The binder covers a mostly helical surface of a YqcC-like domain-containing protein from Bacteroidota. This surface lies mainly in the last third of the target's chain, where nonpolar side chains mix with charged ones and loops border the helices. The binder is an 84-residue miniprotein that meets it with its second and fourth helices.

Target sequence: MESRQQLQEKVGQIMQELKMQQLWESIPPVWVTRFKVCEIPQNDFAQWLQFIYLPNLLQPGTANSIQASVFLVPQAIEYFGSDVCKGKLLQLLVELDSLT

Starting binder sequence: SMSAEEYVELTKNATDEELDKVMIDGIKKAVAEESIERAELLMEAVEEGMKMAKPSQKDLRQALGKLHDILKALIKKLKKRAAQ

The predicted pose of the binder on its target:
């Protein structure tokens, strides 16, 4: 019951942090319609979060199966872990993983 | 590989930037191995460092707090994956 609200709040925090870190895009890339929500890319991780993963987590009925099959932490560390100023984003993504 | 005591000694003497780099490398290893044990060892070191950090060391205390939150969520996730 509260976990759905917690999920929505965490997603909002991540979207805001993507904007703060200048990782937010206004135009979806063309590959957005071709990629599955459970396949984390090695490249374009921030765009995949914005346009594929986070929107699908917000859809009713899909969040639990997505979270169970997806583990963000390895890619979040690889993409953001060497940049201390993105440590907030790393923390938020690890917390999102832990909400499953 | 570093012991819990070696990580604690790092928290006493390192800058917040040095601490972040070493701890993030340790977290990467714990994630790659899916090792709850390594993640808990890192958490023990962070918790001990938080006890020892002086109030005047604001940047260090902030870095330890961030690491604590990351490790708490990581351990929870690793335990959940191990149970699945």

All structures and binding outcomes here are a model's predictions about the interface, not measurements. Each step mutates the working design, meaning the best binder so far, and is judged against it.

What happens when L74Y puts a larger, aromatic side chain on helix 4?

The result is a predicted loss. The binder's L74 only grazes target V73 and V94, and the tyrosine variant cannot be placed reliably on the target. The ring may be too bulky or its hydroxyl too polar, but there are no dependable new contacts to check.

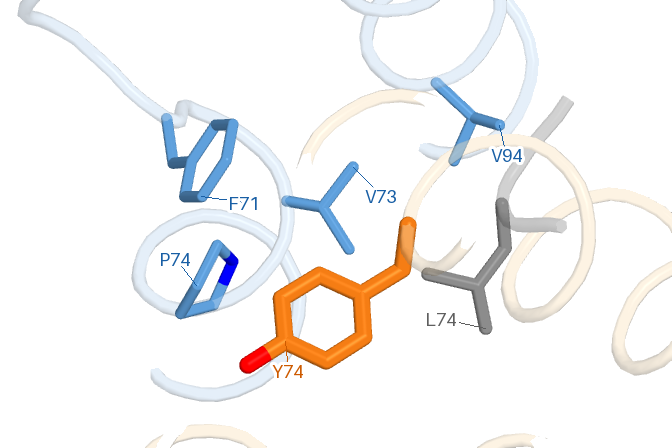
L74Y is shown near target F71, V73, P74 and V94, with the old side chain gray, the new one orange and target residues blue. Throughout, dashed lines are the polar contacts of just the one model drawn; the text follows the consensus of the predictions, so the two can differ.

How does I24N, a polar substitution on helix 2, fare?

It gives a predicted loss. Binder I24 rests against target G81, and with asparagine the binding arrangement becomes uncertain. Glycine leaves its backbone exposed, and a nonpolar side chain plausibly covers that spot better than an amide does.

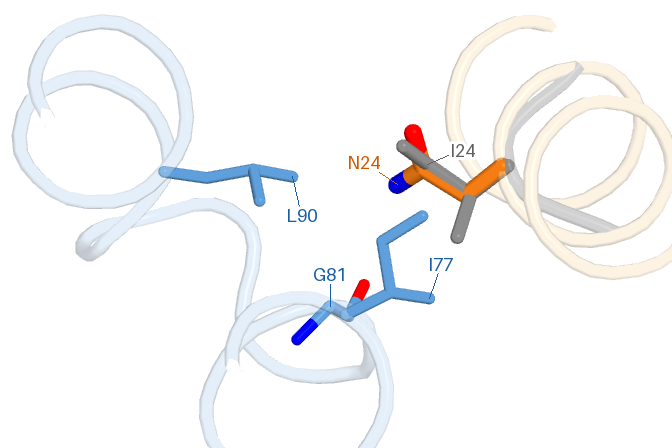
I24N is overlaid on the earlier design's pose, beside target I77, G81 and L90.

What does K77M do by removing a charge from helix 4?

A loss is predicted. Binder K77 lies against target F71 and D97 and hydrogen-bonds to T100 and the D97 backbone. Methionine has similar reach but cannot donate those bonds, a likely cause, although this variant yields no trustworthy complex to inspect.

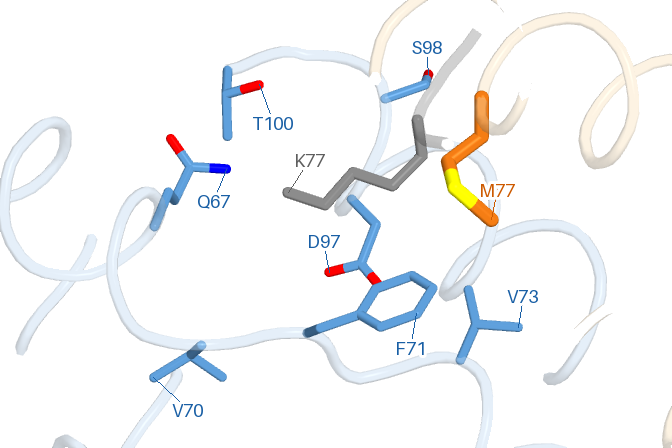
K77M appears with target residues including F71, D97, S98 and T100.

What comes of exchanging aspartates on both helices in D20M/D69Y?

Together they bring a predicted loss. Binder D20 hardly reaches target V84, while binder D69 touches and hydrogen-bonds to target Q91, close to the like charge of E95. The variant's placement is unresolved, so contacts cannot show which mutation is responsible.

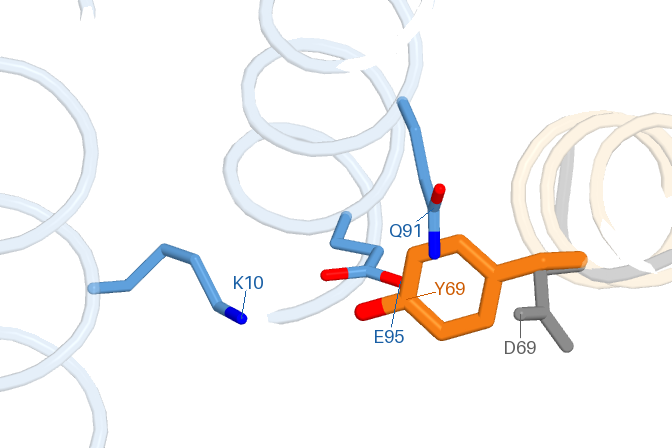
D69Y is laid onto the earlier design's pose, near target K10, Q91 and E95.

How does helix 4 respond to A73K/L78I?

This step is a predicted loss, and the starting sequence remains the working design. The binder's small A73 fits against target V94 and E95, and its L78 just brushes target F71. Lysine might crowd the alanine's site, but with paired mutations and no reliable pose, that is conjecture.

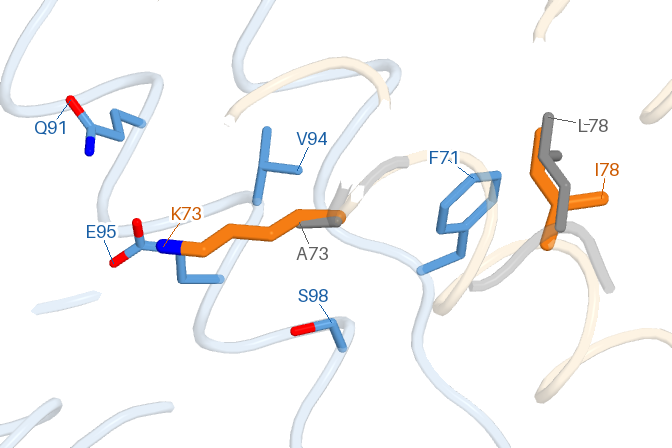
A73K/L78I is superimposed on the earlier design's pose, with target F71, Q91, V94, E95 and S98.

What follows when D20F places an aromatic ring on helix 2?

A large predicted gain follows, and D20F enters the working design. Where aspartate scarcely met target V84, phenylalanine lies against D83, V84 and G87. The ring probably helps by burying more surface while removing a negative charge near target D83.

Elsewhere, binder K66 gains a hydrogen bond to the target's V84 backbone, and binder K80 moves its backbone bond from target T100 to S98. The bond between binder D69 and target Q91 disappears.

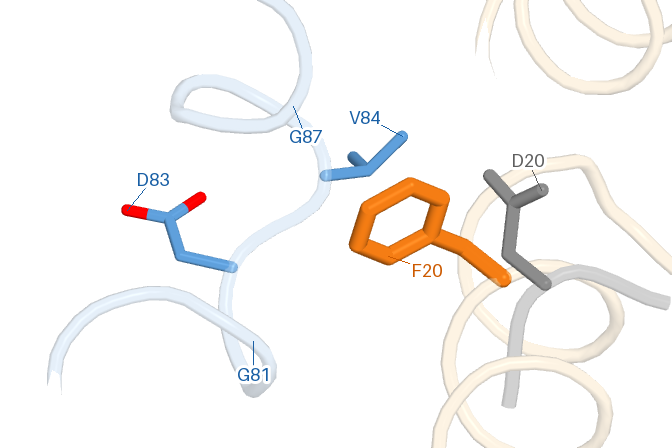
D20F is shown with target G81, D83, V84 and G87.

Where does L41T/I70M, on helices 3 and 4, leave the design?

It ends in a predicted loss. Binder position 41 has no lasting target contact in either form. M70 keeps the isoleucine's contacts with target L90 and Q91 and adds V94, and binder K76 gains a salt bridge to target E2. However, binder K66 lets go of target V84 and G87. Added contacts need not mean improvement, and neither mutation can be singled out.

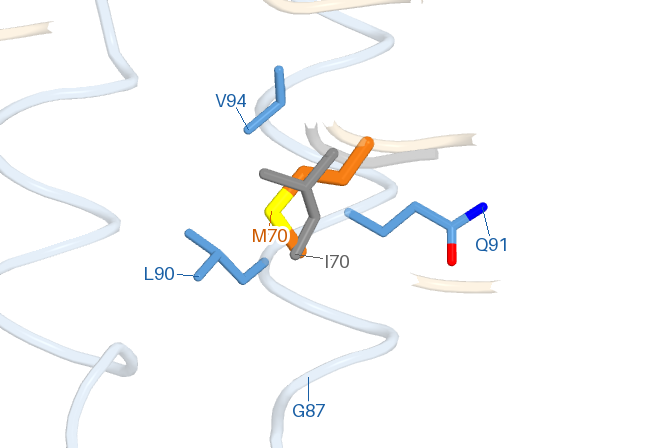
I70M is drawn among target G87, L90, Q91 and V94.

What is the effect of R81L, near the end of helix 4?

The predicted loss is large. Binder R81 leans on target F71, whereas leucine makes no consistent contact with the target. Arginine's length and flat, charged tip suit an aromatic neighbor, and leucine may simply fall short.

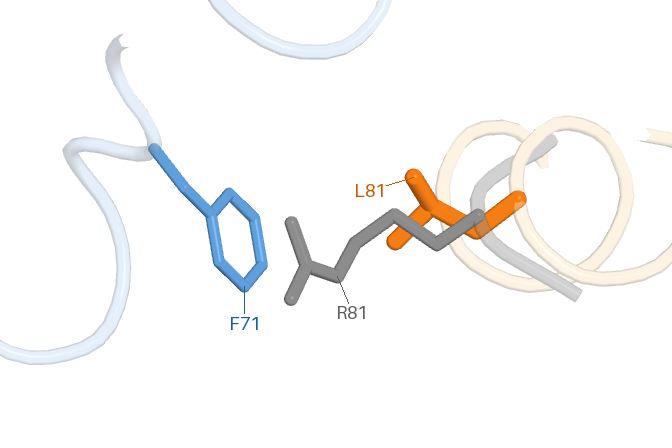
R81L is shown beside target F71.

How do the hydroxyl-bearing side chains of A73S/K77Y perform?

They produce a large predicted loss. Binder S73 stays against target V94 and E95 and adds a hydrogen bond to E95. Y77 still touches target F71 and D97, but lacks the lysine's contact with S98 and its bond to the D97 backbone. Binder V31 and R81 also leave target F71, and binder K66 leaves G87, suggesting that the pair disturbs the wider fit.

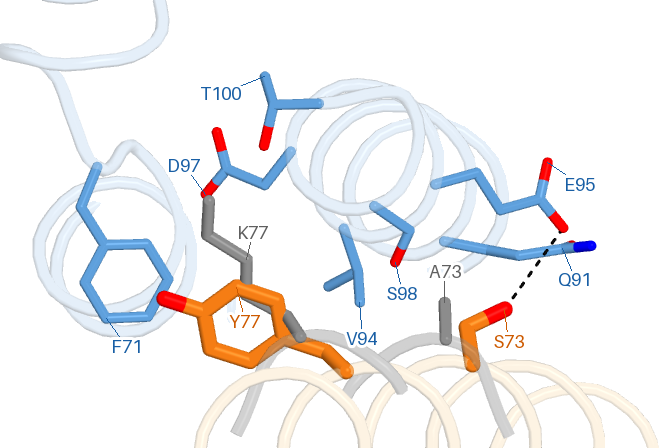
A73S/K77Y appears with target F71, V94, E95, D97 and S98.

What does E17K/I24Q do on helix 2?

The model predicts a large loss. The binder shifts: K17 meets target S82, where the glutamate had skimmed V84, and Q24 sits against target I77 instead of G81. Helix 4 picks up contacts with target V70, F71 and S98, but binder F20 comes away from D83, V84 and G87. Losing that patch is a plausible cause, whichever mutation drives the shift.

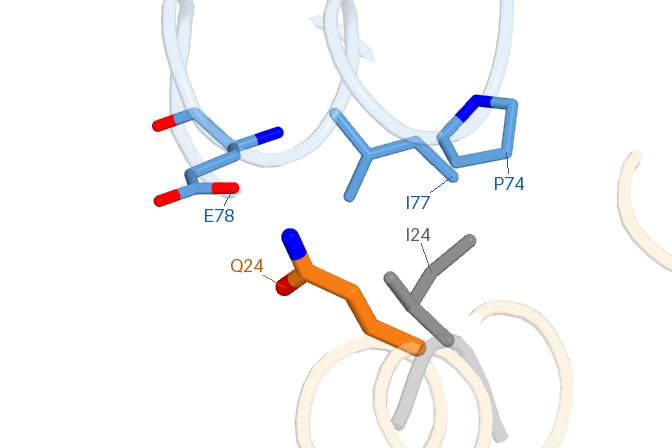
I24Q is shown near target P74, I77 and E78, with the old binder laid onto the new pose.

What results when D16A/K66D rearranges the charges on helices 2 and 4?

The pair earns a predicted gain, and both mutations are carried forward. Binder position 16 only brushes target V84, before and after. D66 keeps the contact with target G87 but gives up the lysine's bond to the V84 backbone, so contacts alone do not explain the gain. Aspartate may suit nearby target K88, or alanine may ease repulsion from target D83.

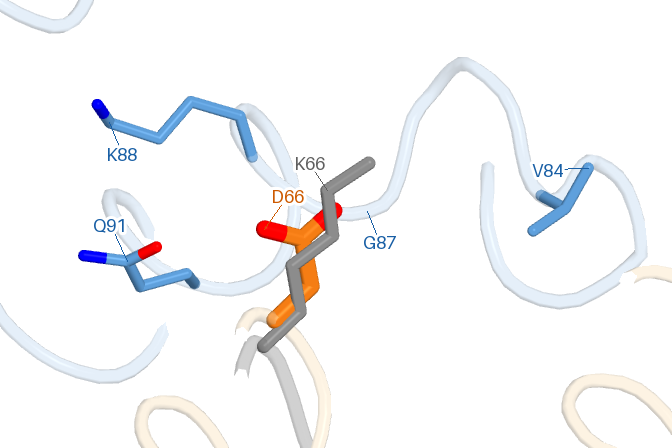
K66D is drawn with target V84, G87, K88 and Q91.

How does the short, branched side chain of K77T compare?

It comes out as a large predicted loss. Threonine touches target D97 and S98, but no longer reaches F71, and it bonds to the backbone of S98 instead of D97. Binder K80 also loses its bond to the target's L99 backbone. Lysine seems to supply both length and a well-placed hydrogen-bond donor.

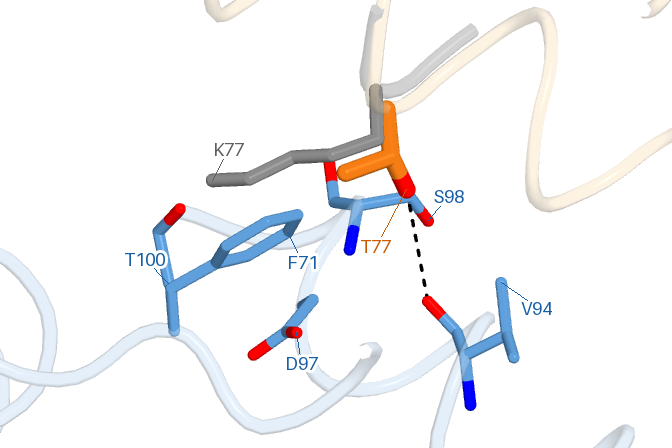
K77T is shown with target F71, V94, D97, S98 and T100.

What about adding a positive charge to helix 2 with A32K?

Predicted binding is essentially unchanged, and the mutation is not kept. Neither alanine nor lysine engages the target steadily here, which probably explains the tolerance.

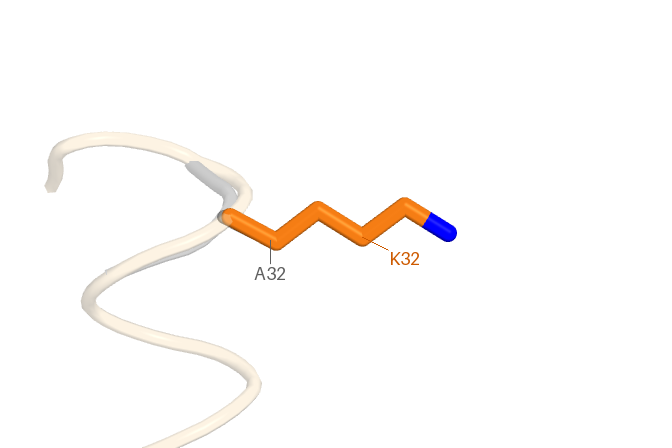
A32K is shown with no target residue close enough to draw.

What comes of pairing serine with histidine on helix 4 in A73S/K77H?

The outcome is a predicted loss. Binder S73 keeps the alanine's contact with target V94 but not E95, and H77 touches only target F71, giving up the lysine's hold on D97 and S98. Binder D66 gains a bond to the target's K88 backbone, but binder V31 parts from target P74, K76 from S98, and K80 from the L99 backbone. Histidine probably cannot place a hydrogen-bond donor where lysine does, though serine may also contribute.

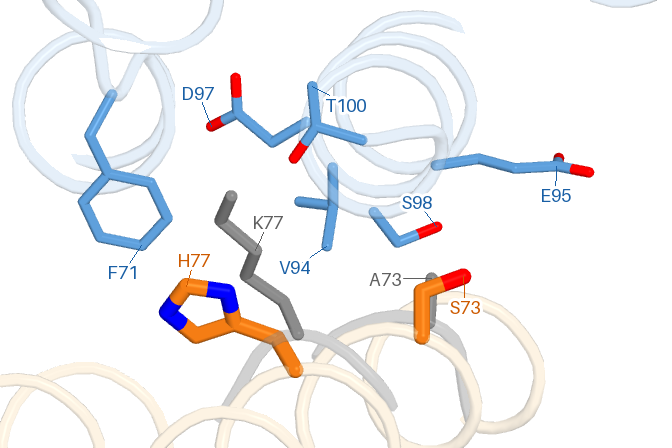
A73S/K77H is drawn with target F71, V94, E95, D97, S98 and T100.

How does L60F/D69G, enlarging one helix 4 side chain and removing another, turn out?

The prediction stays about level, so the working design stands. Binder position 60 has no stable target contact either way. D69 had rested on target Q91, while glycine only skims Q91 and E95, and binder D66 gains a bond to the target's K88 backbone. These changes may offset each other, or D69 may contribute little.

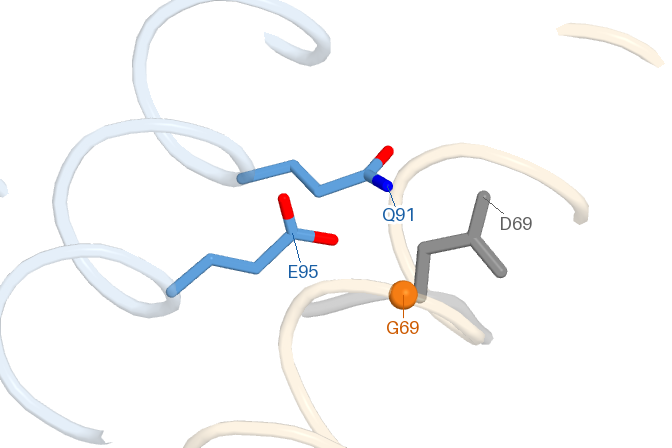
D69G appears beside target Q91 and E95.

What happens with I27M/K80L, one mutation on each contacting helix?

A large loss is predicted. Binder position 27 remains at the fringe of target I77. L80 touches target S98 but cannot make the lysine's bonds to the S98 and L99 backbone. Although binder K76 gains a bond to S98, binder V31 loses target V73 and binder D66 loses G87. The missing amine is the likelier cause, but K80L is not tested alone.

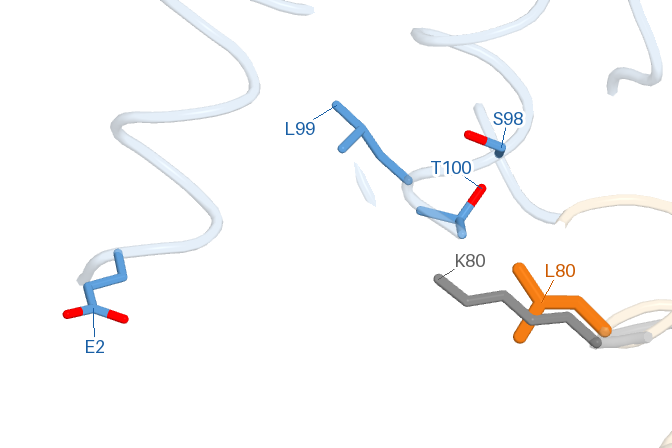
K80L is drawn with target E2, S98, L99 and T100.

What does a larger nonpolar side chain on helix 2, V31F, bring?

It brings a large predicted loss. Binder V31 nestles against target F71, V73 and P74, and phenylalanine retains only V73 and P74. On helix 4, R81 parts from target F71, K76 from S98, and K80 from the L99 backbone. The ring may be too big to let both helices settle.

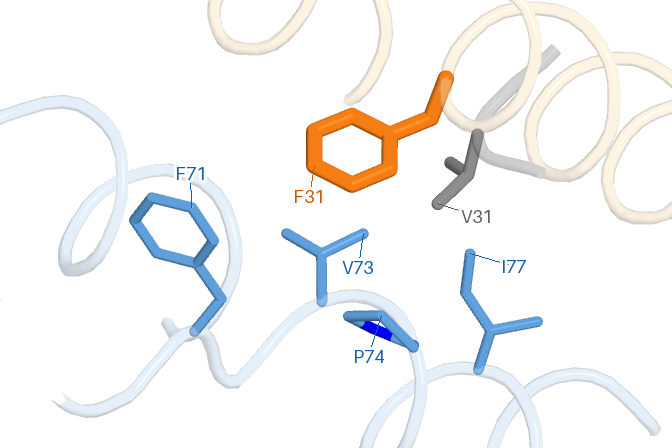
V31F is shown with target F71, V73, P74 and I77.

The best design overall carries D16A/D20F/K66D. It shows a large predicted gain over the start, and its interface is modelled with confidence.

Final binder sequence: SMSAEEYVELTKNATAEELFKVMIDGIKKAVAEESIERAELLMEAVEEGMKMAKPSQKDLRQALGDLHDILKALIKKLKKRAAQ

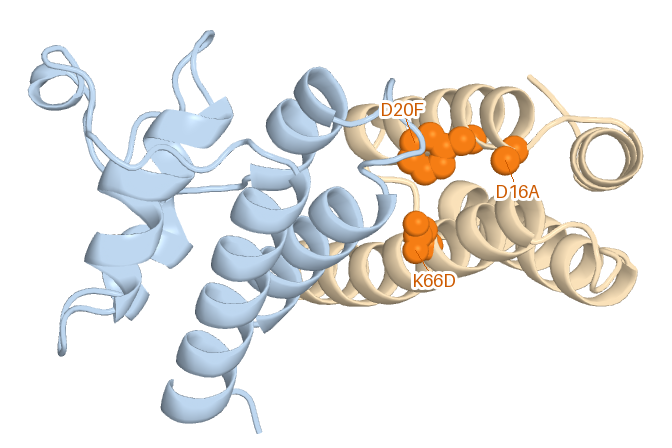
The whole final complex is shown with the target pale blue, the binder pale orange and side chains that differ from the start as orange spheres.

The predictions favor a binder that covers this target with nonpolar side chains from helix 2. These are an aromatic ring at position 20 against target G81, D83, V84 and G87, an isoleucine at 24 over G81, and a compact valine at 31 against F71, V73 and P74. Binder K28, never varied, adds a salt bridge to target E78.

On helix 4, they favor keeping I70 against target L90 and Q91 and a small A73 against V94 and E95, though both are changed only in pairs. Long, positively charged side chains are preferred beyond them: binder K77 and K80 bond to the backbone at the target's C-terminal end, and binder K77 and R81 reach target F71. Alanine at binder position 16 and aspartate at 66 are favored as a pair.

The predictions argue against polar replacements at binder position 24, aromatic bulk at 31 or 74, and trading the basic side chains at 77, 80 and 81 for uncharged ones, with the evidence at 80 resting on a paired change.